The target was an iron-sulfur cluster biosynthesis protein from Micrococcales.

Target sequence: MLTVTENARTAVGTLAEQAGVPAEGGLRIAQSADQPGNFELALVPAPQPEDQVVDEQGQTHVFVDSEAAIALATLELDAQPSTEGPGFVLSPQHD

Starting antibody Fv, numbered sequentially along its heavy (H:) and light (L:) chains: VH: EVQLQQSGPELVKPGASVKVSCKASGYTFTSYHMYWVKQNHGESLEWIAYIRPSDGNPFYNQKFQGKATVTLDKSSSTAFMHLNSLTSEDSAVYYCARRNLGFDFWGQGTLVTVSA VL: QAVVTQESALTTSPGETVTLTCRSSTGAVADFNFFNWVQEKPDHLFSGLIGVQNNRFPGVPARFSGSLTGDKAVLTITGAQTEDEAIYFCALSLIGDPVFGGGTKLTVL

The two are predicted to dock like this:
């Protein structure tokens, strides 16, 4: 299952507040339709019916498309601050 | 169907107060922030305040601090905005609007006219 | 504080493609498009069109689309209809305090 760092959780919370994402909403990760093997990030008001919910702790929600869930299962979502807002990165999970 | 139904127009004298209501229906009231917006002379829009319905916490545009007080009643899914010490500069149309990745649903507006 | 700027008025014809622009005095803010679009029709009838991240709200016709090009948010109406004659506001979503543009009056003749 994709893991989410504290930095990423904080970044998602900030973006959700800025965008006015409702309580059931969050950040959704799906495979890119245009570039297979790449992922797209979107703020959504609710998960899709078959989405995996990967952050059940706290008020922050991260959703993964069911097809992307397999590709992301060994990865970690992290965030780094930048002058243009948080930058998200996917990297191998740490043991 | 999502609807935001506001109270009717108000004609008041300077120094009076008004309370505008916004009754929400067709969605889970506690899942979305509710905003209040002023439309000055039919043109510009300015946010006044918002309220988080889950806990009733209000947040104010500094420009309207002391002028507006927002509250809600969860049991009736109704948001309220109280405007005090009215002057002619407060004459405007006031809207409630639901925050959802922007402002998807708006009330019909409440005309407030302050006239001597 | 950020200032959001729009064209004051535009004129188009039925069937034409028209673009409305919106920009902030602070320039581009993030990788996400935090501009959103609202339509005002006669008698103060407001409705949301395009949300943050170019999300078209349910029930909004497919001819409306949003995009971000450089530091400008763009609302495109592909094949304008006479009922699209309205005032279009954009807003920049900031934490707590959205900033509205002055609105663009679109005339369809």

Every structure and binding effect here is a model prediction, not an experimental finding.

## Step 1: L:Asn55

Our calculations indicated that isoleucine in place of L:Asn55 disfavored complex formation. This CDR-L2 asparagine had only grazed the target's Leu43, and the variant could not be placed reliably. So faint a contact does not explain the loss, and the starting design remained the running best.

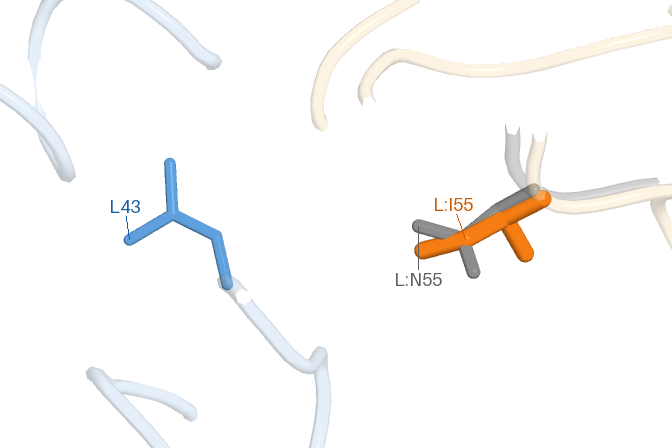
Isoleucine (orange) in place of L:Asn55 (gray), overlaid on the earlier pose near the target's Leu43 (blue). The close-ups each come from a single predicted structure, whose polar contacts are dashed; a bond that most other predictions lack is treated as absent in the text.

## Step 2: H:Ser31

Leucine in place of H:Ser31 likely made a far poorer binder than the running best. The CDR-H1 serine had hydrogen-bonded to the target's Glu24 and, backbone to backbone, to Ala23. Leucine left the pose uncertain, perhaps because it is bulkier and has no hydroxyl.

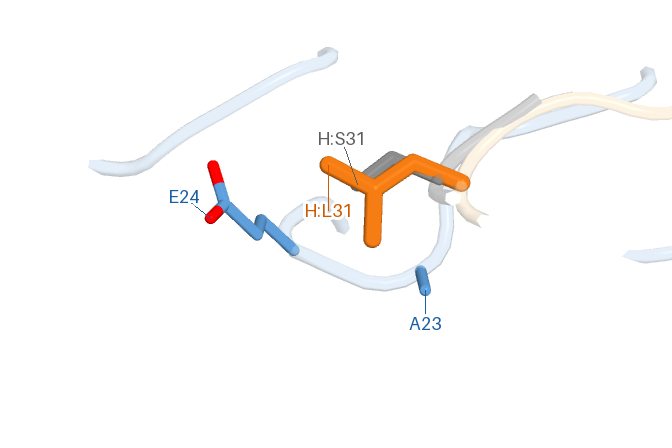
Leucine in place of H:Ser31, with the target's Ala23 and Glu24.

## Step 3: L:Ile95

The short version for histidine in place of L:Ile95: likely worse binding. From CDR-L3, isoleucine had rested against the target's Glu17 and Gln18. No dependable pose emerged with histidine, whose polar ring may fit there less well.

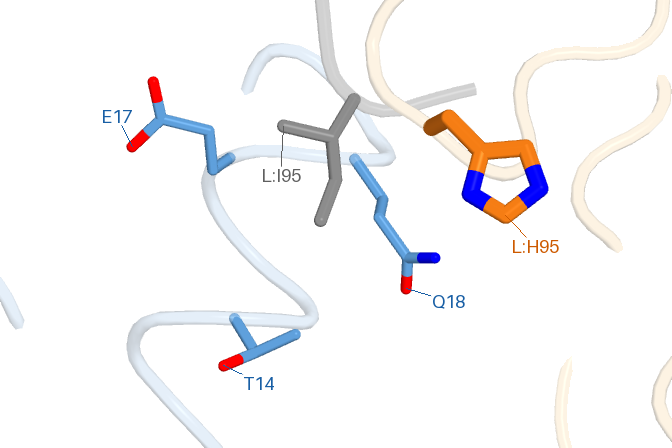
Histidine in place of L:Ile95, with the target's Thr14, Glu17 and Gln18.

## Step 4: H:Ser31

With aspartate in place of H:Ser31, the interface was predicted to bind far worse. Serine's bonds to the target's Ala23 and Glu24 gave way to an unresolved pose. Aspartate would put a negative charge near Glu24, so repulsion was a plausible contributor.

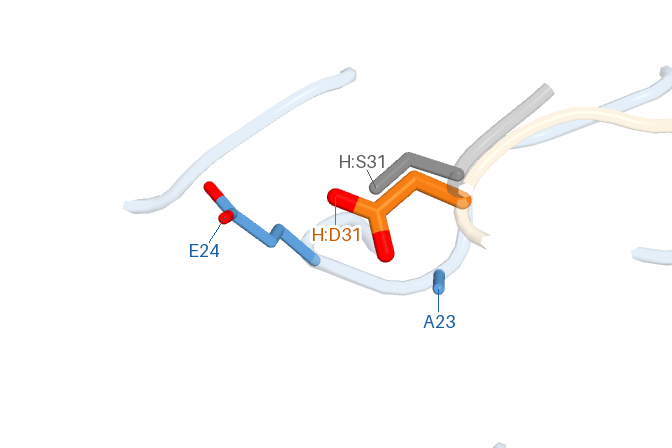
Aspartate in place of H:Ser31, with the target's Ala23 and Glu24.

## Step 5: H:Leu101 and L:Gln53

Tryptophan in place of H:Leu101, with isoleucine in place of L:Gln53, strongly disfavored the complex in our calculations. The CDR-H3 leucine had nestled against the target's Val21, Leu43, Val44 and Pro45, its backbone bonded to Ala19 and Gly20. The CDR-L2 glutamine had just brushed target residues 41 to 43. The variant had no trustworthy pose; crowding by tryptophan was possible, but the mutations were not separated here.

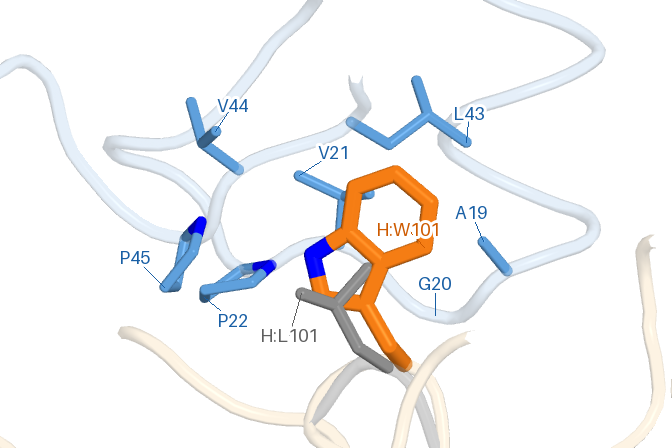
Tryptophan in place of H:Leu101, overlaid on the earlier pose with the target's Val21, Leu43, Val44 and Pro45.

## Step 6: H:Tyr50 and L:Phe34

Phenylalanine in place of H:Tyr50, plus aspartate in place of L:Phe34, likely gave a poorer binder. The CDR-H2 tyrosine had hardly reached the target's Glu17, whereas the CDR-L1 phenylalanine had covered Leu15, Gln18 and Ala19. The pose became uncertain. Burying a charge on that largely nonpolar patch could be costly, though either mutation may have contributed.

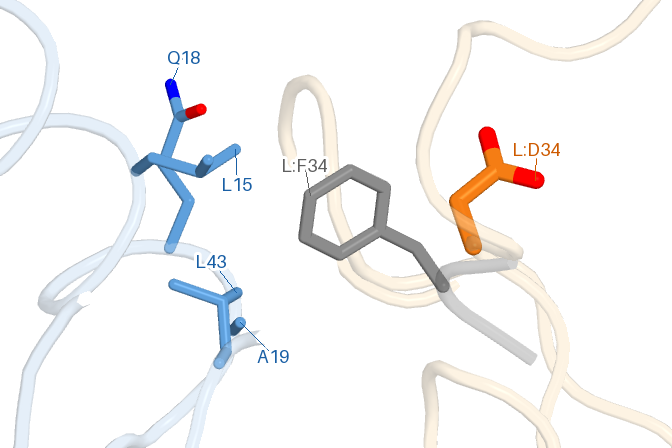
Aspartate in place of L:Phe34, with the target's Leu15, Gln18 and Ala19.

## Step 7: H:His33

For glutamine in place of H:His33, the short version was likely better binding. Histidine had made no lasting contact from CDR-H1, but glutamine's flexible amide-tipped side chain hydrogen-bonded to both the backbone and side chain of the target's Glu17. H:Arg52 also gained a salt bridge to Glu17, while H:Arg99 and L:Phe34 picked up packing on the target's Ala19 and Leu43, respectively. Anchoring Glu17 may have settled the wider interface. This became the running best.

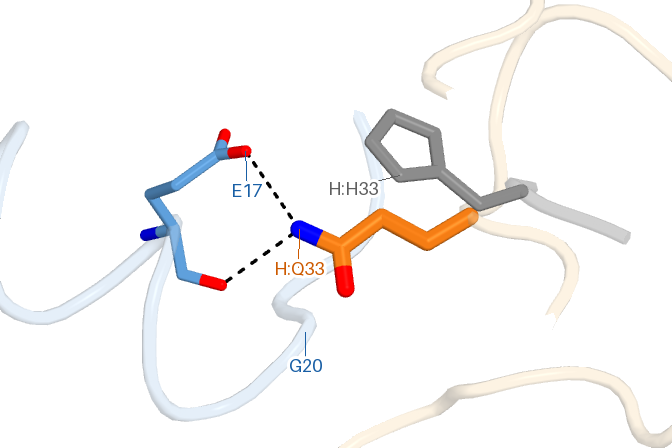
Glutamine in place of H:His33, with the target's Glu17 and Gly20.

## Step 8: H:Tyr32 and H:Leu101

The variant with phenylalanine in place of H:Tyr32 and tyrosine in place of H:Leu101 was predicted to bind far worse. H:Tyr32 had leaned on the target's Pro22, and the leucine on the patch around Val21. No reliable pose remained to show whether the lost hydroxyl or the added ring mattered more.

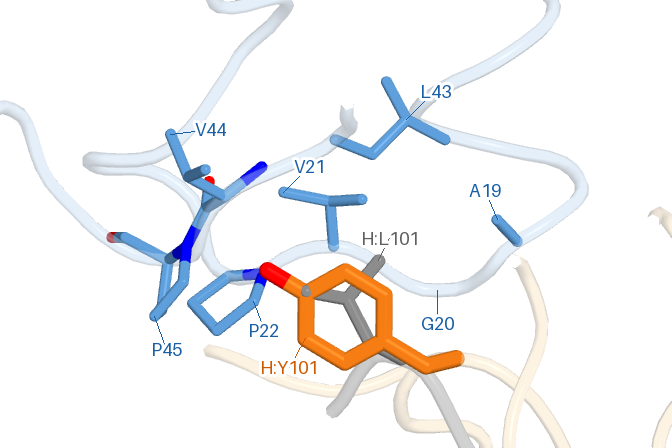
Tyrosine in place of H:Leu101, with the target's Val21, Leu43, Val44 and Pro45.

## Step 9: H:Leu101 and L:Leu94

Our calculations indicated that phenylalanine in place of H:Leu101, with threonine in place of L:Leu94, disfavored the complex. Phenylalanine kept leucine's contacts and added the target's Pro22, while either residue at L:94 only skimmed Gln18. L:Phe32 traded the target's Leu27 for Leu43. The ring may have nudged the light chain, but the contacts gave no clear cause.

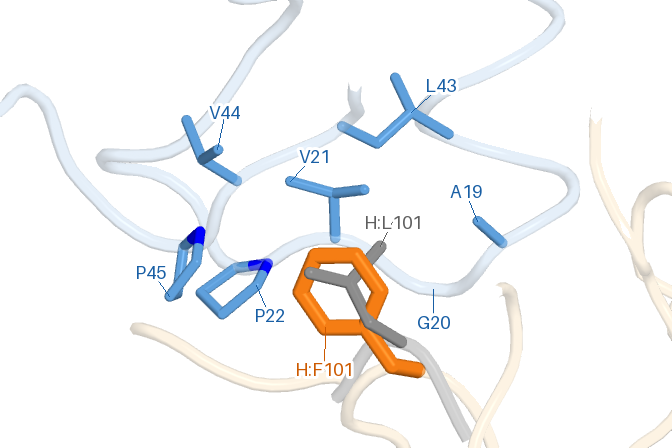
Phenylalanine in place of H:Leu101, with the target's Val21, Pro22 and Leu43.

## Step 10: H:Ser31 and H:Leu101

Histidine in place of H:Ser31, alongside tyrosine in place of H:Leu101, likely made a far poorer binder. Both original residues had bonded to the target's backbone across Ala19 to Ala23, and the variant could not be positioned with confidence. Either larger side chain might have obstructed that close approach.

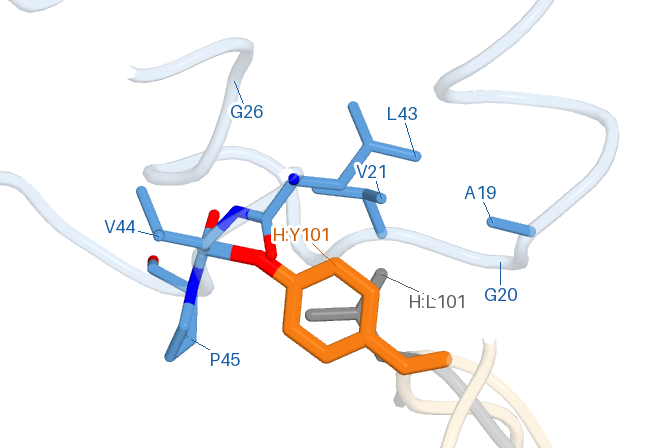
Tyrosine in place of H:Leu101, with the target's Ala19, Gly20 and Val21.

## Step 11: H:Ser31 and L:Leu94

In short, aspartate in place of H:Ser31 with valine in place of L:Leu94 meant likely worse binding. Aspartate kept the backbone bond to the target's Ala23 and packed against it, but sat close to the like-charged Glu24. Valine, like leucine, scarcely met Gln18, and L:Phe32 gained contact with the target's Leu43. Repulsion would fit step 4, though valine may have played a part.

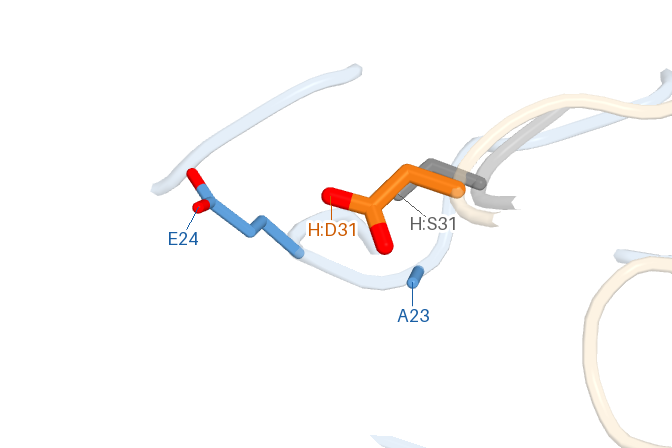
Aspartate in place of H:Ser31, with the target's Ala23 and Glu24.

## Step 12: H:Tyr32

With tryptophan in place of H:Tyr32, the modelled interface bound far worse. Tyrosine had packed against the target's Pro22, a common pairing of rings. Tryptophan yielded no convincing pose, suggesting that its double ring was too wide for the space.

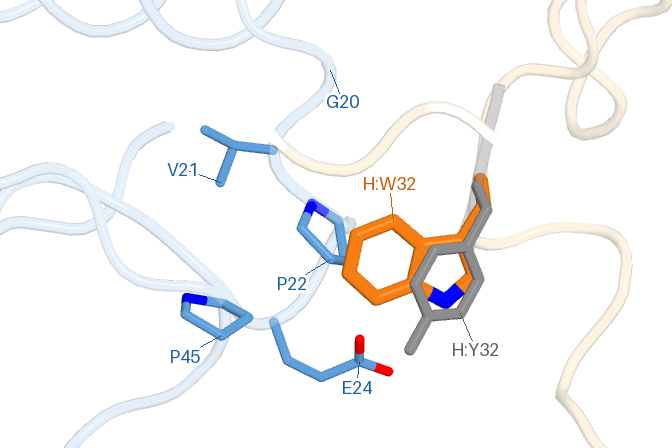
Tryptophan in place of H:Tyr32, overlaid on the earlier pose with the target's Val21, Pro22 and Glu24.

## Step 13: H:Leu101

Tryptophan in place of H:Leu101, by itself, was calculated to strongly disfavor the complex. Leucine's packing and backbone bonds were replaced by an uncertain pose. Every aromatic tried here had now appeared in a setback, suggesting limited room beside the target's Val21, although only tryptophan was tested alone.

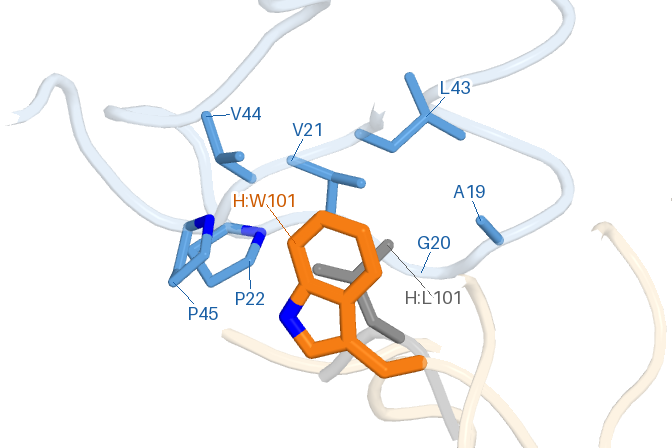
Tryptophan in place of H:Leu101, with the target's Val21, Leu43, Val44 and Pro45.

## Step 14: H:Tyr50

Phenylalanine in place of H:Tyr50 likely made a poorer binder. In the running best, tyrosine both packed on and hydrogen-bonded to the target's Glu17; phenylalanine held no stable contact. H:Gln33 lost its bond to the Glu17 backbone, and packing on the target's Ala19 and Leu27 slipped, though L:Ala30 reached its Glu84. The hydroxyl apparently helped organize the site.

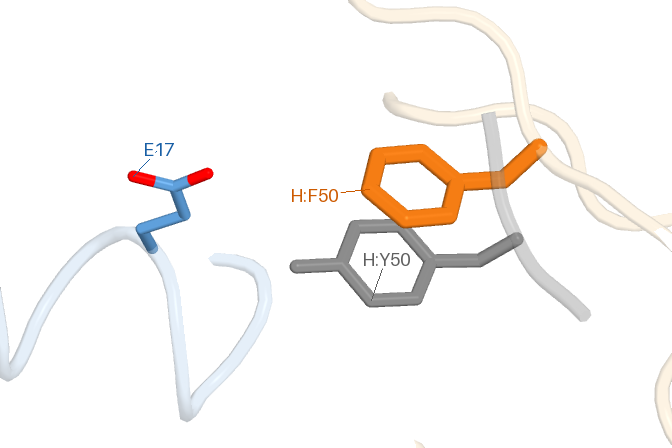
Phenylalanine in place of H:Tyr50, with the target's Glu17.

## Step 15: H:Gln33

The short version for arginine in place of H:Gln33: likely worse binding. Arginine kept the bond to the backbone of the target's Glu17 and formed a salt bridge with its side chain. However, H:Tyr50 lost its hydrogen bond to Glu17, and H:Arg99 came off the target's Ala19. The longer side chain may have displaced useful neighbors.

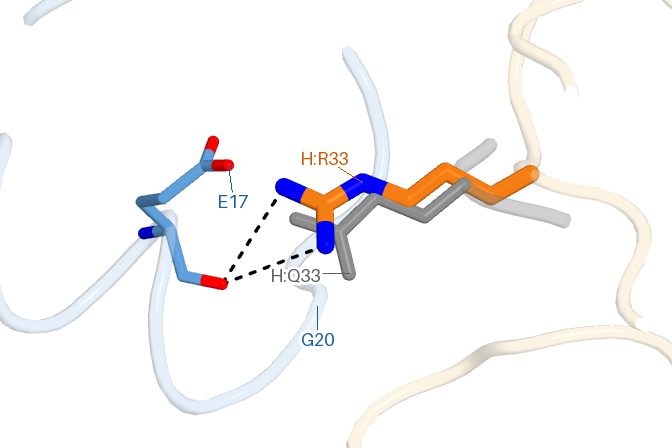
Arginine in place of H:Gln33, with the target's Glu17 and Gly20.

## Step 16: H:Arg52

With histidine in place of H:Arg52, the interface was predicted to bind about the same. The salt bridge from CDR-H2 to the target's Glu17 became a hydrogen bond, so a polar partner seemed sufficient. The running best kept arginine.

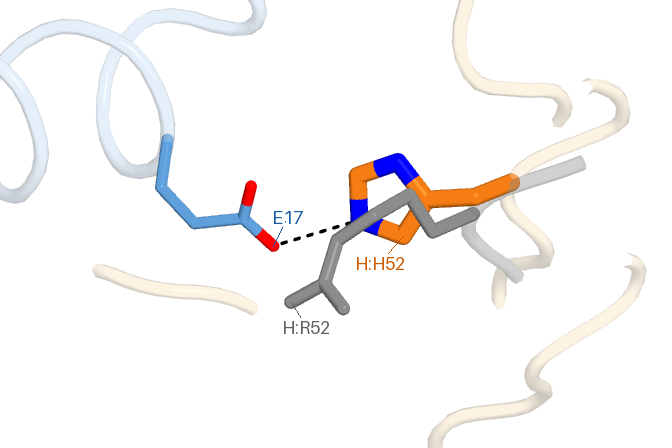
Histidine in place of H:Arg52, with the target's Glu17.

## Step 17: H:Arg99

Our calculations indicated that lysine in place of H:Arg99 favored complex formation. Like arginine, it bonded to the backbone of the target's Gln18 and lay against Ala19 and Gly20. H:Gly102 gained a backbone-to-backbone bond with Ala19, and H:Ser54 a hydrogen bond to the target's Gln59. Lysine's slimmer tip may have let CDR-H3 sit closer, and it joined the running best.

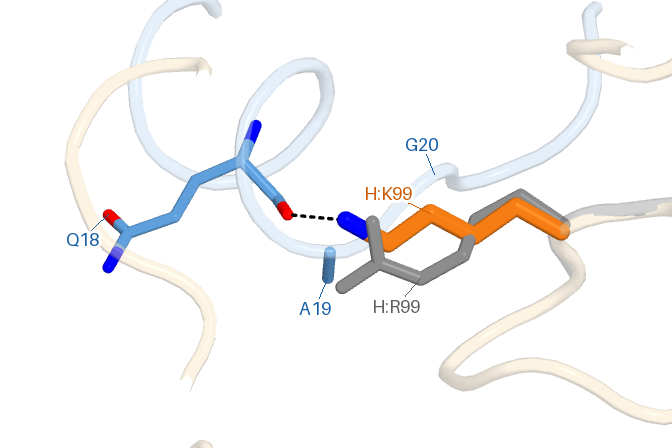
Lysine in place of H:Arg99, with the target's Gln18, Ala19 and Gly20.

## Step 18: H:Ser54 and L:Ile95

Arginine in place of H:Ser54, with proline in place of L:Ile95, likely made a better binder. Serine's contacts with the target's Gln59 and isoleucine's packing on Thr14 gave way to glancing contacts with Ala23 and Gln18, respectively. H:Leu101 gained a backbone bond to the target's Gly20, while L:Ser93 let go of Gln18. Proline may have stiffened CDR-L3, but the contacts did not explain the gain, and neither mutation was tested alone. Both were kept.

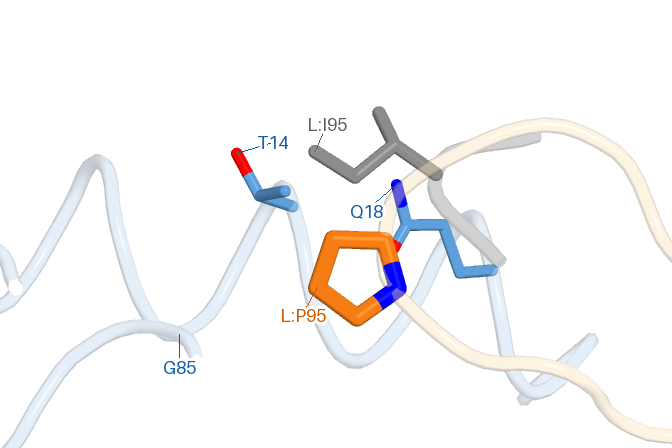
Proline in place of L:Ile95, with the target's Thr14 and Gln18.

## What this target wants

The overall best carried H:Gln33, H:Arg54, H:Lys99 and L:Pro95. It had a confidently modelled interface and was predicted to bind far better than the start.

Final sequence: VH: EVQLQQSGPELVKPGASVKVSCKASGYTFTSYQMYWVKQNHGESLEWIAYIRPRDGNPFYNQKFQGKATVTLDKSSSTAFMHLNSLTSEDSAVYYCARKNLGFDFWGQGTLVTVSA VL: QAVVTQESALTTSPGETVTLTCRSSTGAVADFNFFNWVQEKPDHLFSGLIGVQNNRFPGVPARFSGSLTGDKAVLTITGAQTEDEAIYFCALSLPGDPVFGGGTKLTVL

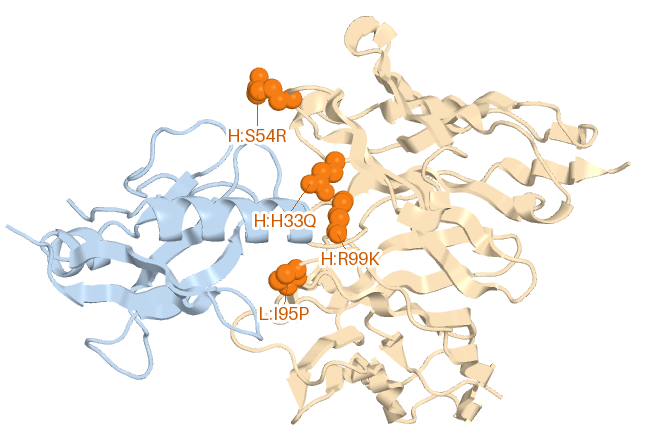
The final complex, with the target pale blue, the binder pale orange and the changed side chains as orange spheres.

The predictions favored surrounding the target's Glu17 with hydrogen-bond donors: glutamine at H:33, tyrosine at H:50, and arginine or histidine at H:52. Along the target's Gln18 to Ala23, they favored a close backbone fit, with lysine at H:99, leucine at H:101, small serine at H:31 and tyrosine at H:32. In the final model, L:Phe32 and L:Phe34 covered the target's hydrophobic patch of Leu15, Leu27, Leu41, Leu43 and Phe88, with L:Gln53 bonding to the Leu43 backbone. H:Arg54 and L:Pro95 were supported only as a pair.

The predictions argued against extra bulk at H:31, H:32 and H:101, a negative charge near the target's Glu24, and losing the H:Tyr50 hydroxyl. Isoleucine at L:55 and histidine at L:95 were also disfavored, as was aspartate at L:34 in the one pairing tried. Even a new salt bridge, from arginine at H:33, was predicted to hurt when neighboring contacts were lost with it.